# Side-chain replacements in a minibinder against HicA

The target is HicA, the toxin of a toxin-antitoxin system from Actinomycetes: MNKDTKKVIKALEEQGFTCITNRRGHTHVSLDGVHVTWLAGSPSDHRSWKNAIAALRRAGFEWPR

The starting design is a 94-residue minibinder: QSLAEIEREIARTADNPRFRREMRRRARTNPELAQIMEGQQSYFEELRNPSLSDEDSRRIGVRVAVSSLRKMHELLRKEGPDPRVDRFFAPFLQ

Modelled complex:
């Protein structure tokens, strides 16, 4: 898993999100049992990554801090 | 109940025109409901992603999609129980 992605996951967990990483390095993110998004293992998938971060911010994620 | 059967049940509910119309109507005045619906839309878009098509990822997605539907039902019941609405969620209640 990419270093930048690990930092995002740590921040998510600190802010109350639940993160479950699959065997391929993609992380499912939920808040209080509600689906928010999947996060790719690397920010090099720009469009997917930007969409995921935007969804997280709409759910209350503060990033960057 | 098999993974494919649960996935099909979630899709059948989401594709129901009466369900879609009612949830859209309710979400106009309920931001929590609107947020859950956004996540459910994301769930269906992500089902088309080949990187998430493995059984492990699908089981994670289904588990949380069902949890999201149950949360939607809880929000709607707080606005007043409605048997027509309750029937949409019946397949996901334990």

The site centres on target strands carrying Asn22, His26, His28 and Val34 through Trp38, bordered by Arg23 and Arg24 in a loop and Arg58 on a helix. The binder meets it with helices 3 and 4 and the loop between them. All structures and outcomes here are computed, and none is measured.

Each trial replaces binder residues in the working design, the best so far, and is judged against it.

## Trial 1

Is there any binding penalty from Glu38 to Arg with Lys78 to Ala? None; the prediction is a bonus, and both replacements carry forward. On helix 3, Glu38 forms a salt bridge with the target's Arg58, whereas arginine puts like charges together. Position 78, on helix 4, has no steady contact before or after. These contacts do not explain the gain.

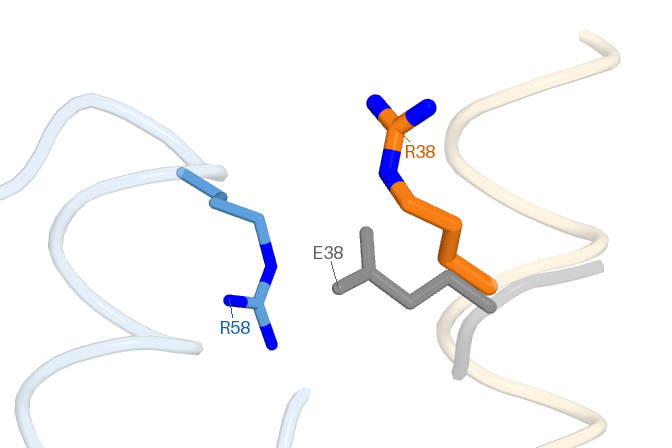
Glu38 to Arg beside the target's Arg58, with the old side chain gray, the new one orange and the target blue. Only one of the repeated predictions is pictured each time, with dashes for its possible hydrogen bonds; a bond that most other predictions lack is treated as absent in the text.

## Trial 2

Does Glu46 to Leu disrupt association with the target? Yes, predicted association is badly disrupted. From helix 3, Glu46 hydrogen-bonds to the target's His35, Thr37 and Trp38 backbone, and rests against Trp38. Leucine's side chain cannot make those bonds, probably why no reliable pose emerges.

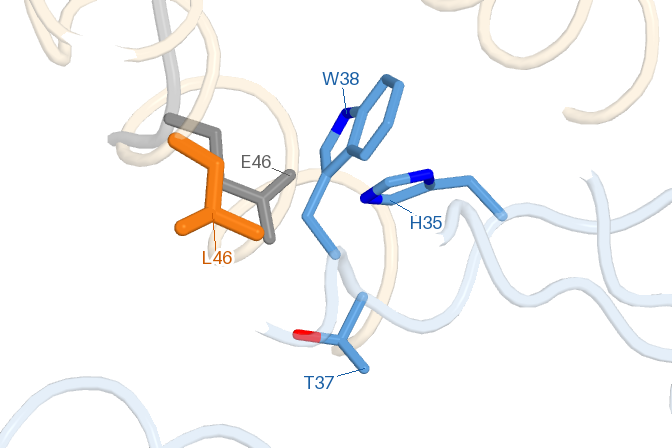
Glu46 to Leu, overlaid on the earlier pose, with target His35, Thr37 and Trp38.

## Trial 3

Is the binder worse after Gly39 to Ile and Lys71 to Thr? Yes, it is predicted to bind far worse. Gly39, on helix 3, grazes the target's His35 and Val36, where isoleucine may not fit. Lys71, on helix 4, lies against the target's Val34 and bonds to the Asp32 backbone, perhaps beyond threonine's reach. Either replacement could be responsible.

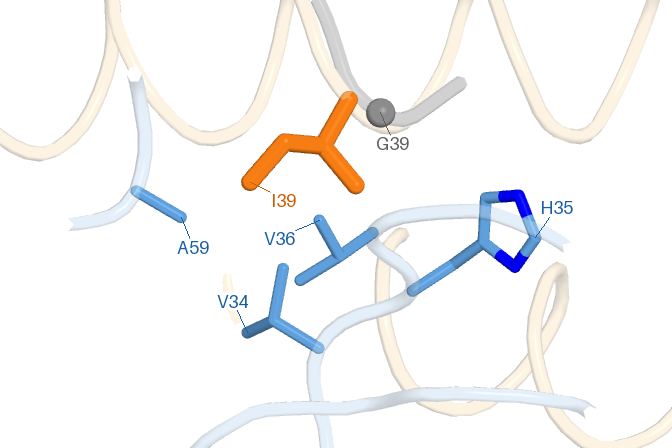
Gly39 to Ile, overlaid on the earlier pose, near target Val34, His35 and Val36.

## Trial 4

Is binding preserved with Glu46 to Met and Leu52 to Phe? No, predicted binding is greatly reduced. Methionine, like leucine, cannot reproduce Glu46's hydrogen bonds. In the binder's loop, Leu52 nestles against the target's His26 and Trp38, and a rigid ring may fit poorly there, though its effect is not isolated.

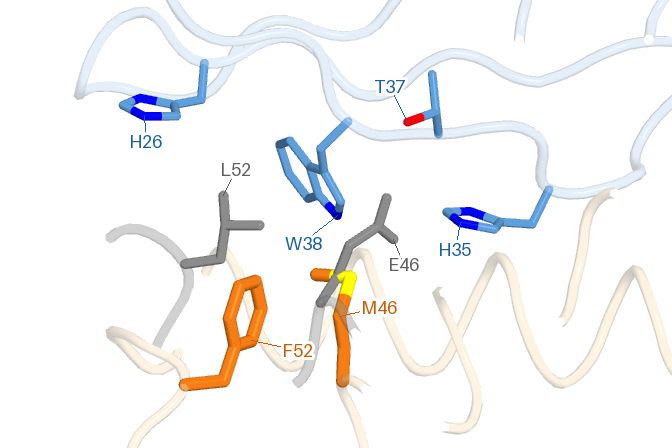
Glu46 to Met and Leu52 to Phe, overlaid near target His26, His35, Thr37 and Trp38.

## Trial 5

Does the Leu52 to Ala variant hold the target more tightly? Seemingly not; its modelled grip loosens drastically. A methyl group probably cannot cover the target's His26 and Trp38 as leucine does, suggesting that this loop contact is an anchor.

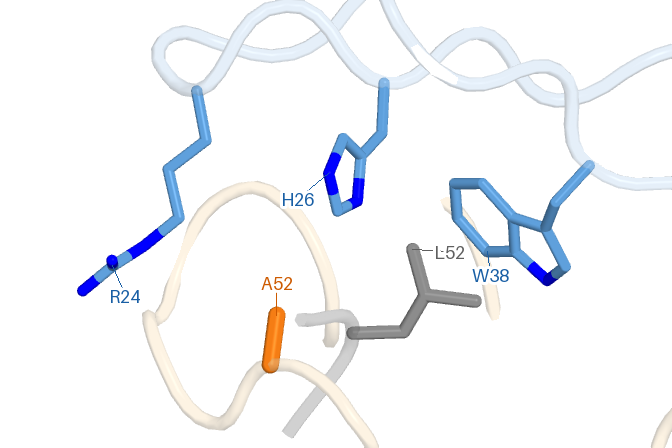
Leu52 to Ala with target Arg24, His26 and Trp38.

## Trial 6

Does Asp54 to Ala with Gly61 to Glu hurt or help? It hurts predicted binding severely. The loop's Asp54 only brushes the target's Asn22 and Arg24, while Gly61 on helix 4 skims the target's His28. Losing a negative charge near arginine could matter, as could forcing glutamate into glycine's space.

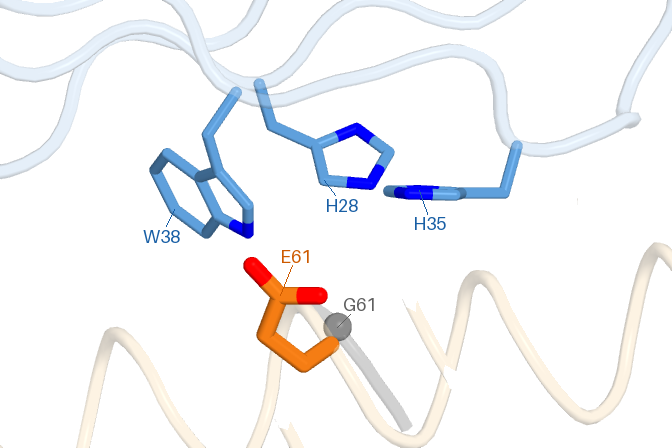
Gly61 to Glu, overlaid near target His28, His35 and Trp38.

## Trial 7

Is there a penalty for Ser57 to Leu with Ser68 to Leu? Yes, a heavy one is predicted. Both serines hydrogen-bond from helix 4, Ser57 to the target's Asn22 and Ser68 to its His35 backbone. Leucine removes each hydroxyl and adds bulk, so either position might account for the loss.

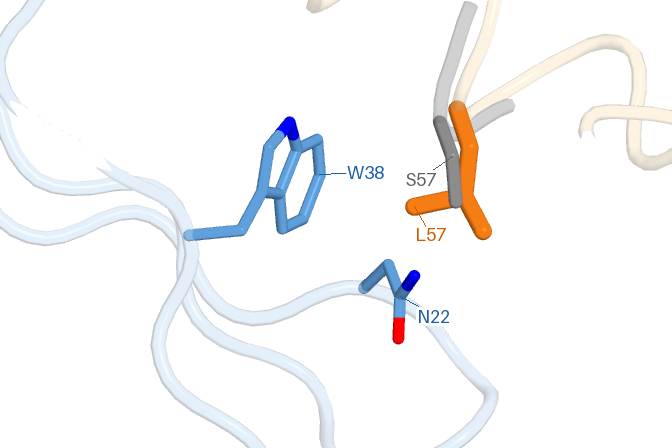
Ser57 to Leu, overlaid beside target Asn22 and Trp38.

## Trial 8

Do Asp56 to Asn and Val64 to Gln disrupt association? Yes, computed association suffers greatly. On helix 4, Asp56 forms a salt bridge with the target's Arg23, and Val64 sits against its His28, Val34 and His35. The pair removes a charge and puts a longer, polar group into a packed spot, both plausible costs.

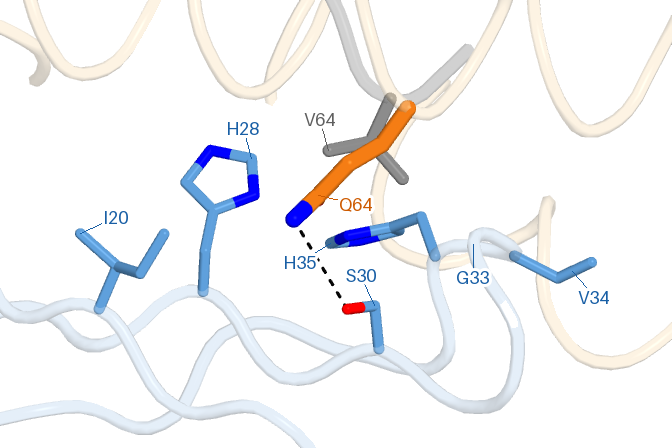
Val64 to Gln with target His28, Val34 and His35.

## Trial 9

Is the binder worse after Ser57 to Asp? Yes, it is expected to bind much worse. Besides bonding to the target's Asn22, Ser57 lies against its Trp38. Aspartate can accept hydrogen bonds, but burying its charge beside that ring is probably costly.

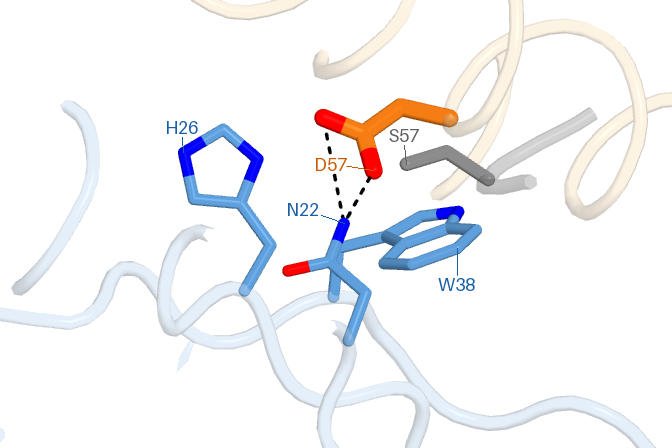
Ser57 to Asp with target Asn22, His26 and Trp38.

## Trial 10

Is binding preserved in the Ser57 to Glu variant? No, it falls sharply in the prediction. Extra reach does not rescue a negative charge here, suggesting that the space by the target's Asn22 and Trp38 suits something small and neutral.

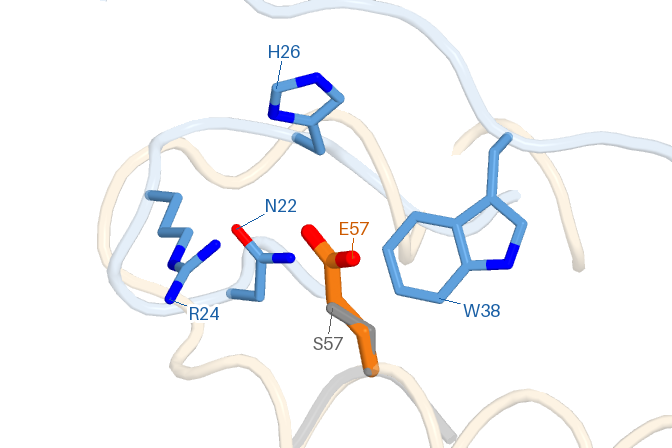
Ser57 to Glu, overlaid near target Asn22, Arg24, His26 and Trp38.

## Trial 11

Do Ile60 to Asn and Lys71 to Arg tighten the binder's hold? Seemingly not; the computed hold is far weaker. From helix 4, Ile60 presses against the target's Ile20, His28 and Trp38, a surface likely to prefer hydrocarbon to an amide. Arginine keeps Lys71's charge and looks milder, but cannot be cleared of blame.

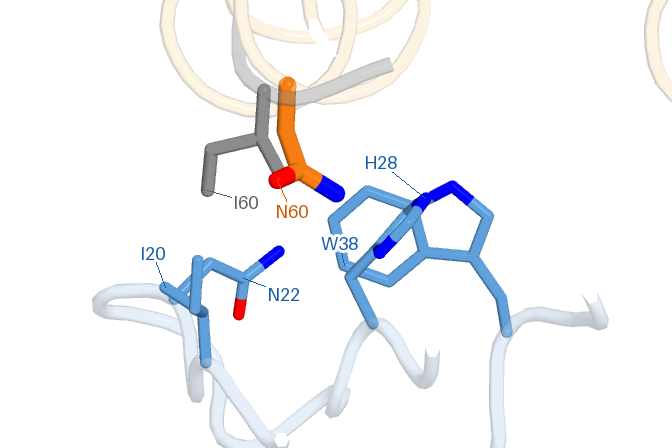
Ile60 to Asn, overlaid near target Ile20, His28 and Trp38.

## Trial 12

Does Ser57 to Lys hurt or help? It hurts, with a large predicted loss. Both signs of charge now fare badly beside the target's Asn22 and Trp38, which points toward excess size, charge burial or the loss of serine's hydrogen bond.

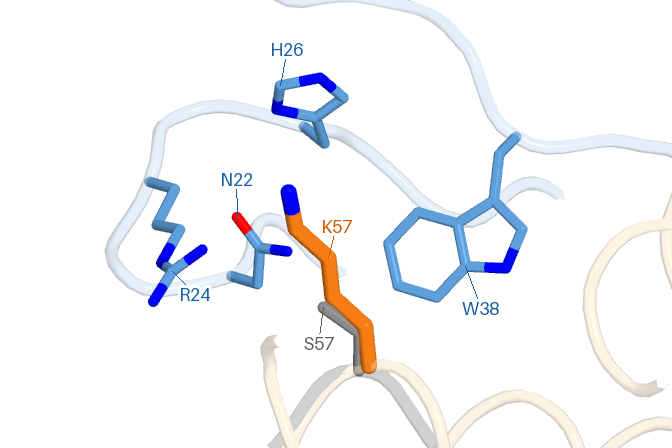
Ser57 to Lys, overlaid near target Asn22, Arg24, His26 and Trp38.

## Trial 13

Is there any binding penalty from Val64 to Ala? None; it brings a large predicted bonus and joins the working design. Valine touches the target's His28, Val34 and His35, whereas alanine keeps only His35. Elsewhere, the binder's Ser51 gains contact with the target's His26. The smaller residue, which also favors helices, may let the binder settle more comfortably against the strands.

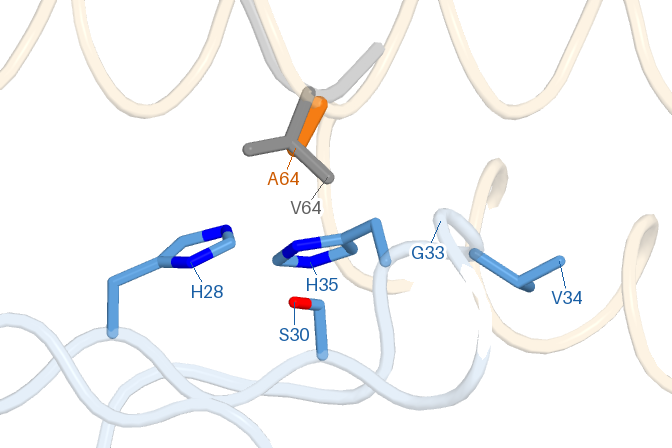
Val64 to Ala with target His28, Val34 and His35.

## Trial 14

Does Ala65 to Ser disrupt association? Yes, severely, according to the prediction. Ala65 has no lasting contact with the target, so contacts offer no explanation. Serine might destabilize helix 4 or its packing within the binder.

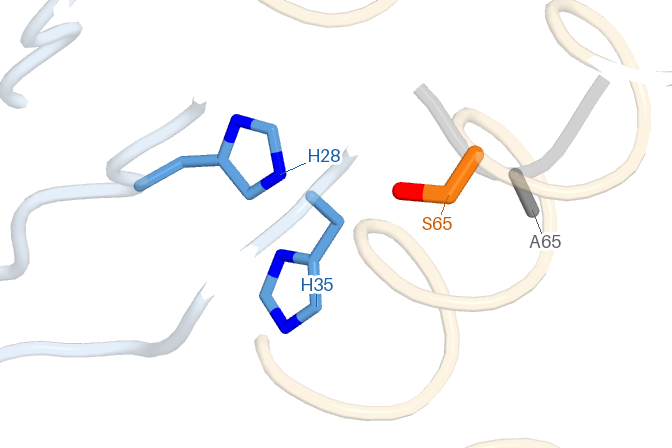
Ala65 to Ser with target His28 and His35.

## Trial 15

Is the binder worse after Ser42 to Thr with Leu52 to Ala? Yes, modelled binding is far worse. Ser42, on helix 3, only lightly meets the target's His35, Val36 and Thr37. Shortening Leu52 is damaging alone in trial 5, so lost packing against the target's His26 and Trp38 may suffice, leaving threonine's effect unknown.

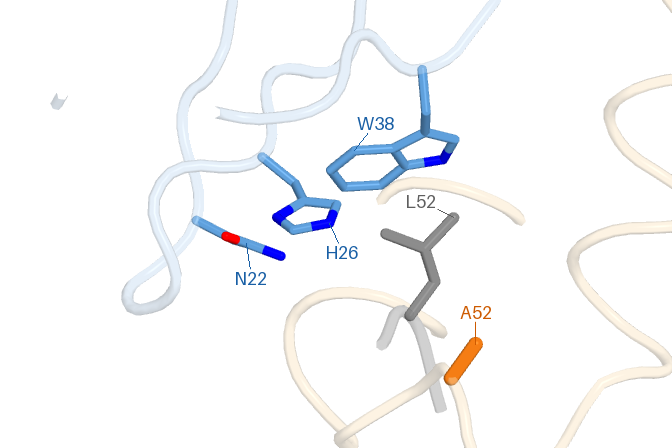
Leu52 to Ala, overlaid near target Asn22, His26 and Trp38.

## Trial 16

Is binding preserved with Arg38 to Gln and Ser68 to Asn? No, predicted binding drops steeply. Glutamine removes the like charge near the target's Arg58, which looks harmless. Asparagine may be too long to reproduce Ser68's bond to the target's His35 backbone, but the two effects cannot be separated.

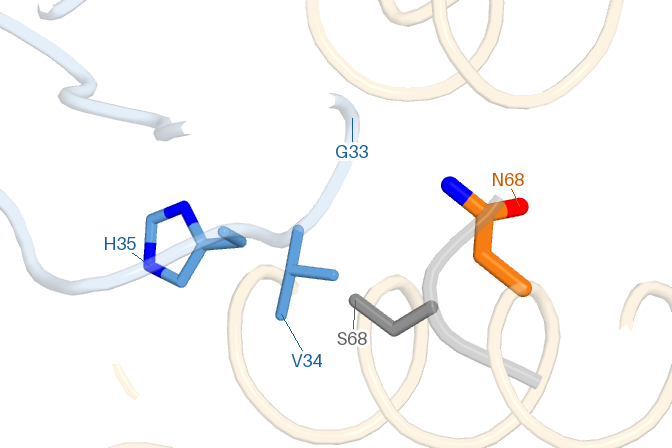
Ser68 to Asn with target Gly33, Val34 and His35.

## Trial 17

Does the variant with Ser57 to Val and Ala64 to Gly hold on more tightly? Seemingly not; its predicted grip is much looser. Valine lacks the hydroxyl that bonds to the target's Asn22. Glycine gives up the methyl against the target's His35 and may loosen helix 4. Either or both could matter.

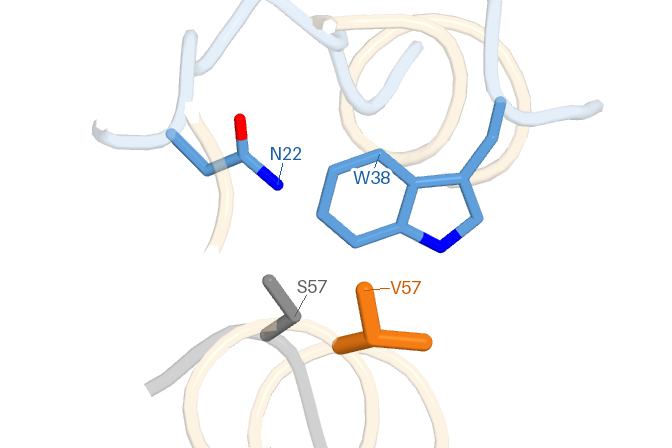
Ser57 to Val, overlaid beside target Asn22 and Trp38.

## Trial 18

Does Leu52 to Met with Lys71 to Tyr hurt or help? It hurts computed binding badly. Methionine is hydrophobic but may not match leucine's branched shape against the target's His26 and Trp38. Tyrosine could equally be too bulky where Lys71 meets the target's Val34.

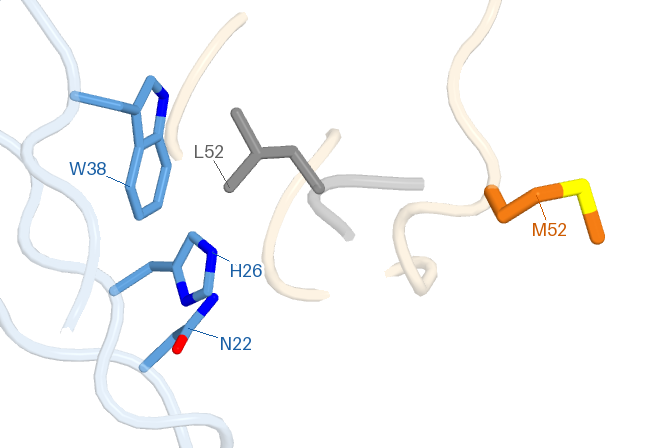
Leu52 to Met, overlaid near target Asn22, His26 and Trp38.

## Trial 19

Is there a penalty for Ser42 to Asn with Asp56 to Glu? None; predicted binding improves, and both are kept. Asn42 turns a glancing contact into a hydrogen bond with the target's Val36 backbone. Where Asp56 now scarcely reaches the target's Arg23, Glu56 forms a salt bridge with it, bonds to its backbone, and leans on both it and Asn22.

Nearby, the target's Arg24 gains a backbone hydrogen bond with the binder's Ser51 and a salt bridge with the binder's Asp54. Longer reach plausibly helps, though neither replacement can be credited alone.

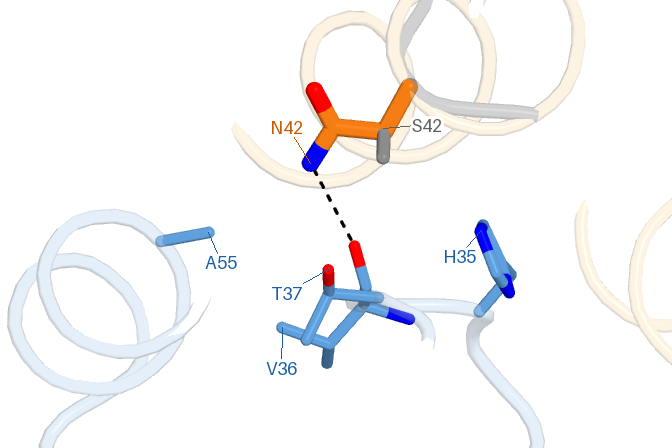
Ser42 to Asn with target His35, Val36, Thr37 and Ala55.

## What this target wants

The best design overall comes from trial 19: QSLAEIEREIARTADNPRFRREMRRRARTNPELAQIMRGQQNYFEELRNPSLSDEESRRIGVRAAVSSLRKMHELLRAEGPDPRVDRFFAPFLQ

It carries Glu38 to Arg, Ser42 to Asn, Asp56 to Glu, Val64 to Ala and Lys78 to Ala. It ranks far above the start, with a confidently predicted interface.

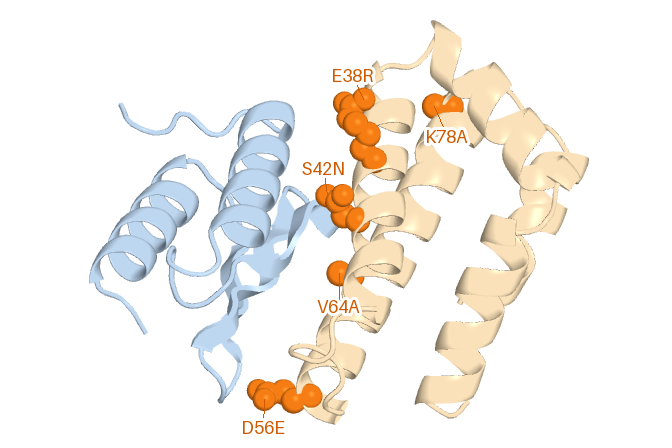
The final complex, with the target pale blue, the binder pale orange and side chains that differ from the start as orange spheres.

The predictions favor a binder that surrounds the target's Trp38 with a hydrogen-bonding glutamate at 46, a hydrophobic leucine at 52 and a small, neutral serine at 57. They also prefer alanine to valine at binder position 64, against the target's His35. Single replacements support all four choices.

Paired replacements suggest, less firmly, keeping the binder's hydrophobic Ile60, its small polar Ser68, its Lys71, and glycines at 39 and 61. They also favor Asn42 together with Glu56, reaching the target's backbone and Arg23.

The predictions argue against charged side chains at binder position 57, nonpolar ones at 46, truncation at 52 and serine at 65, and probably against added bulk where helix 4 runs close to the target's strands.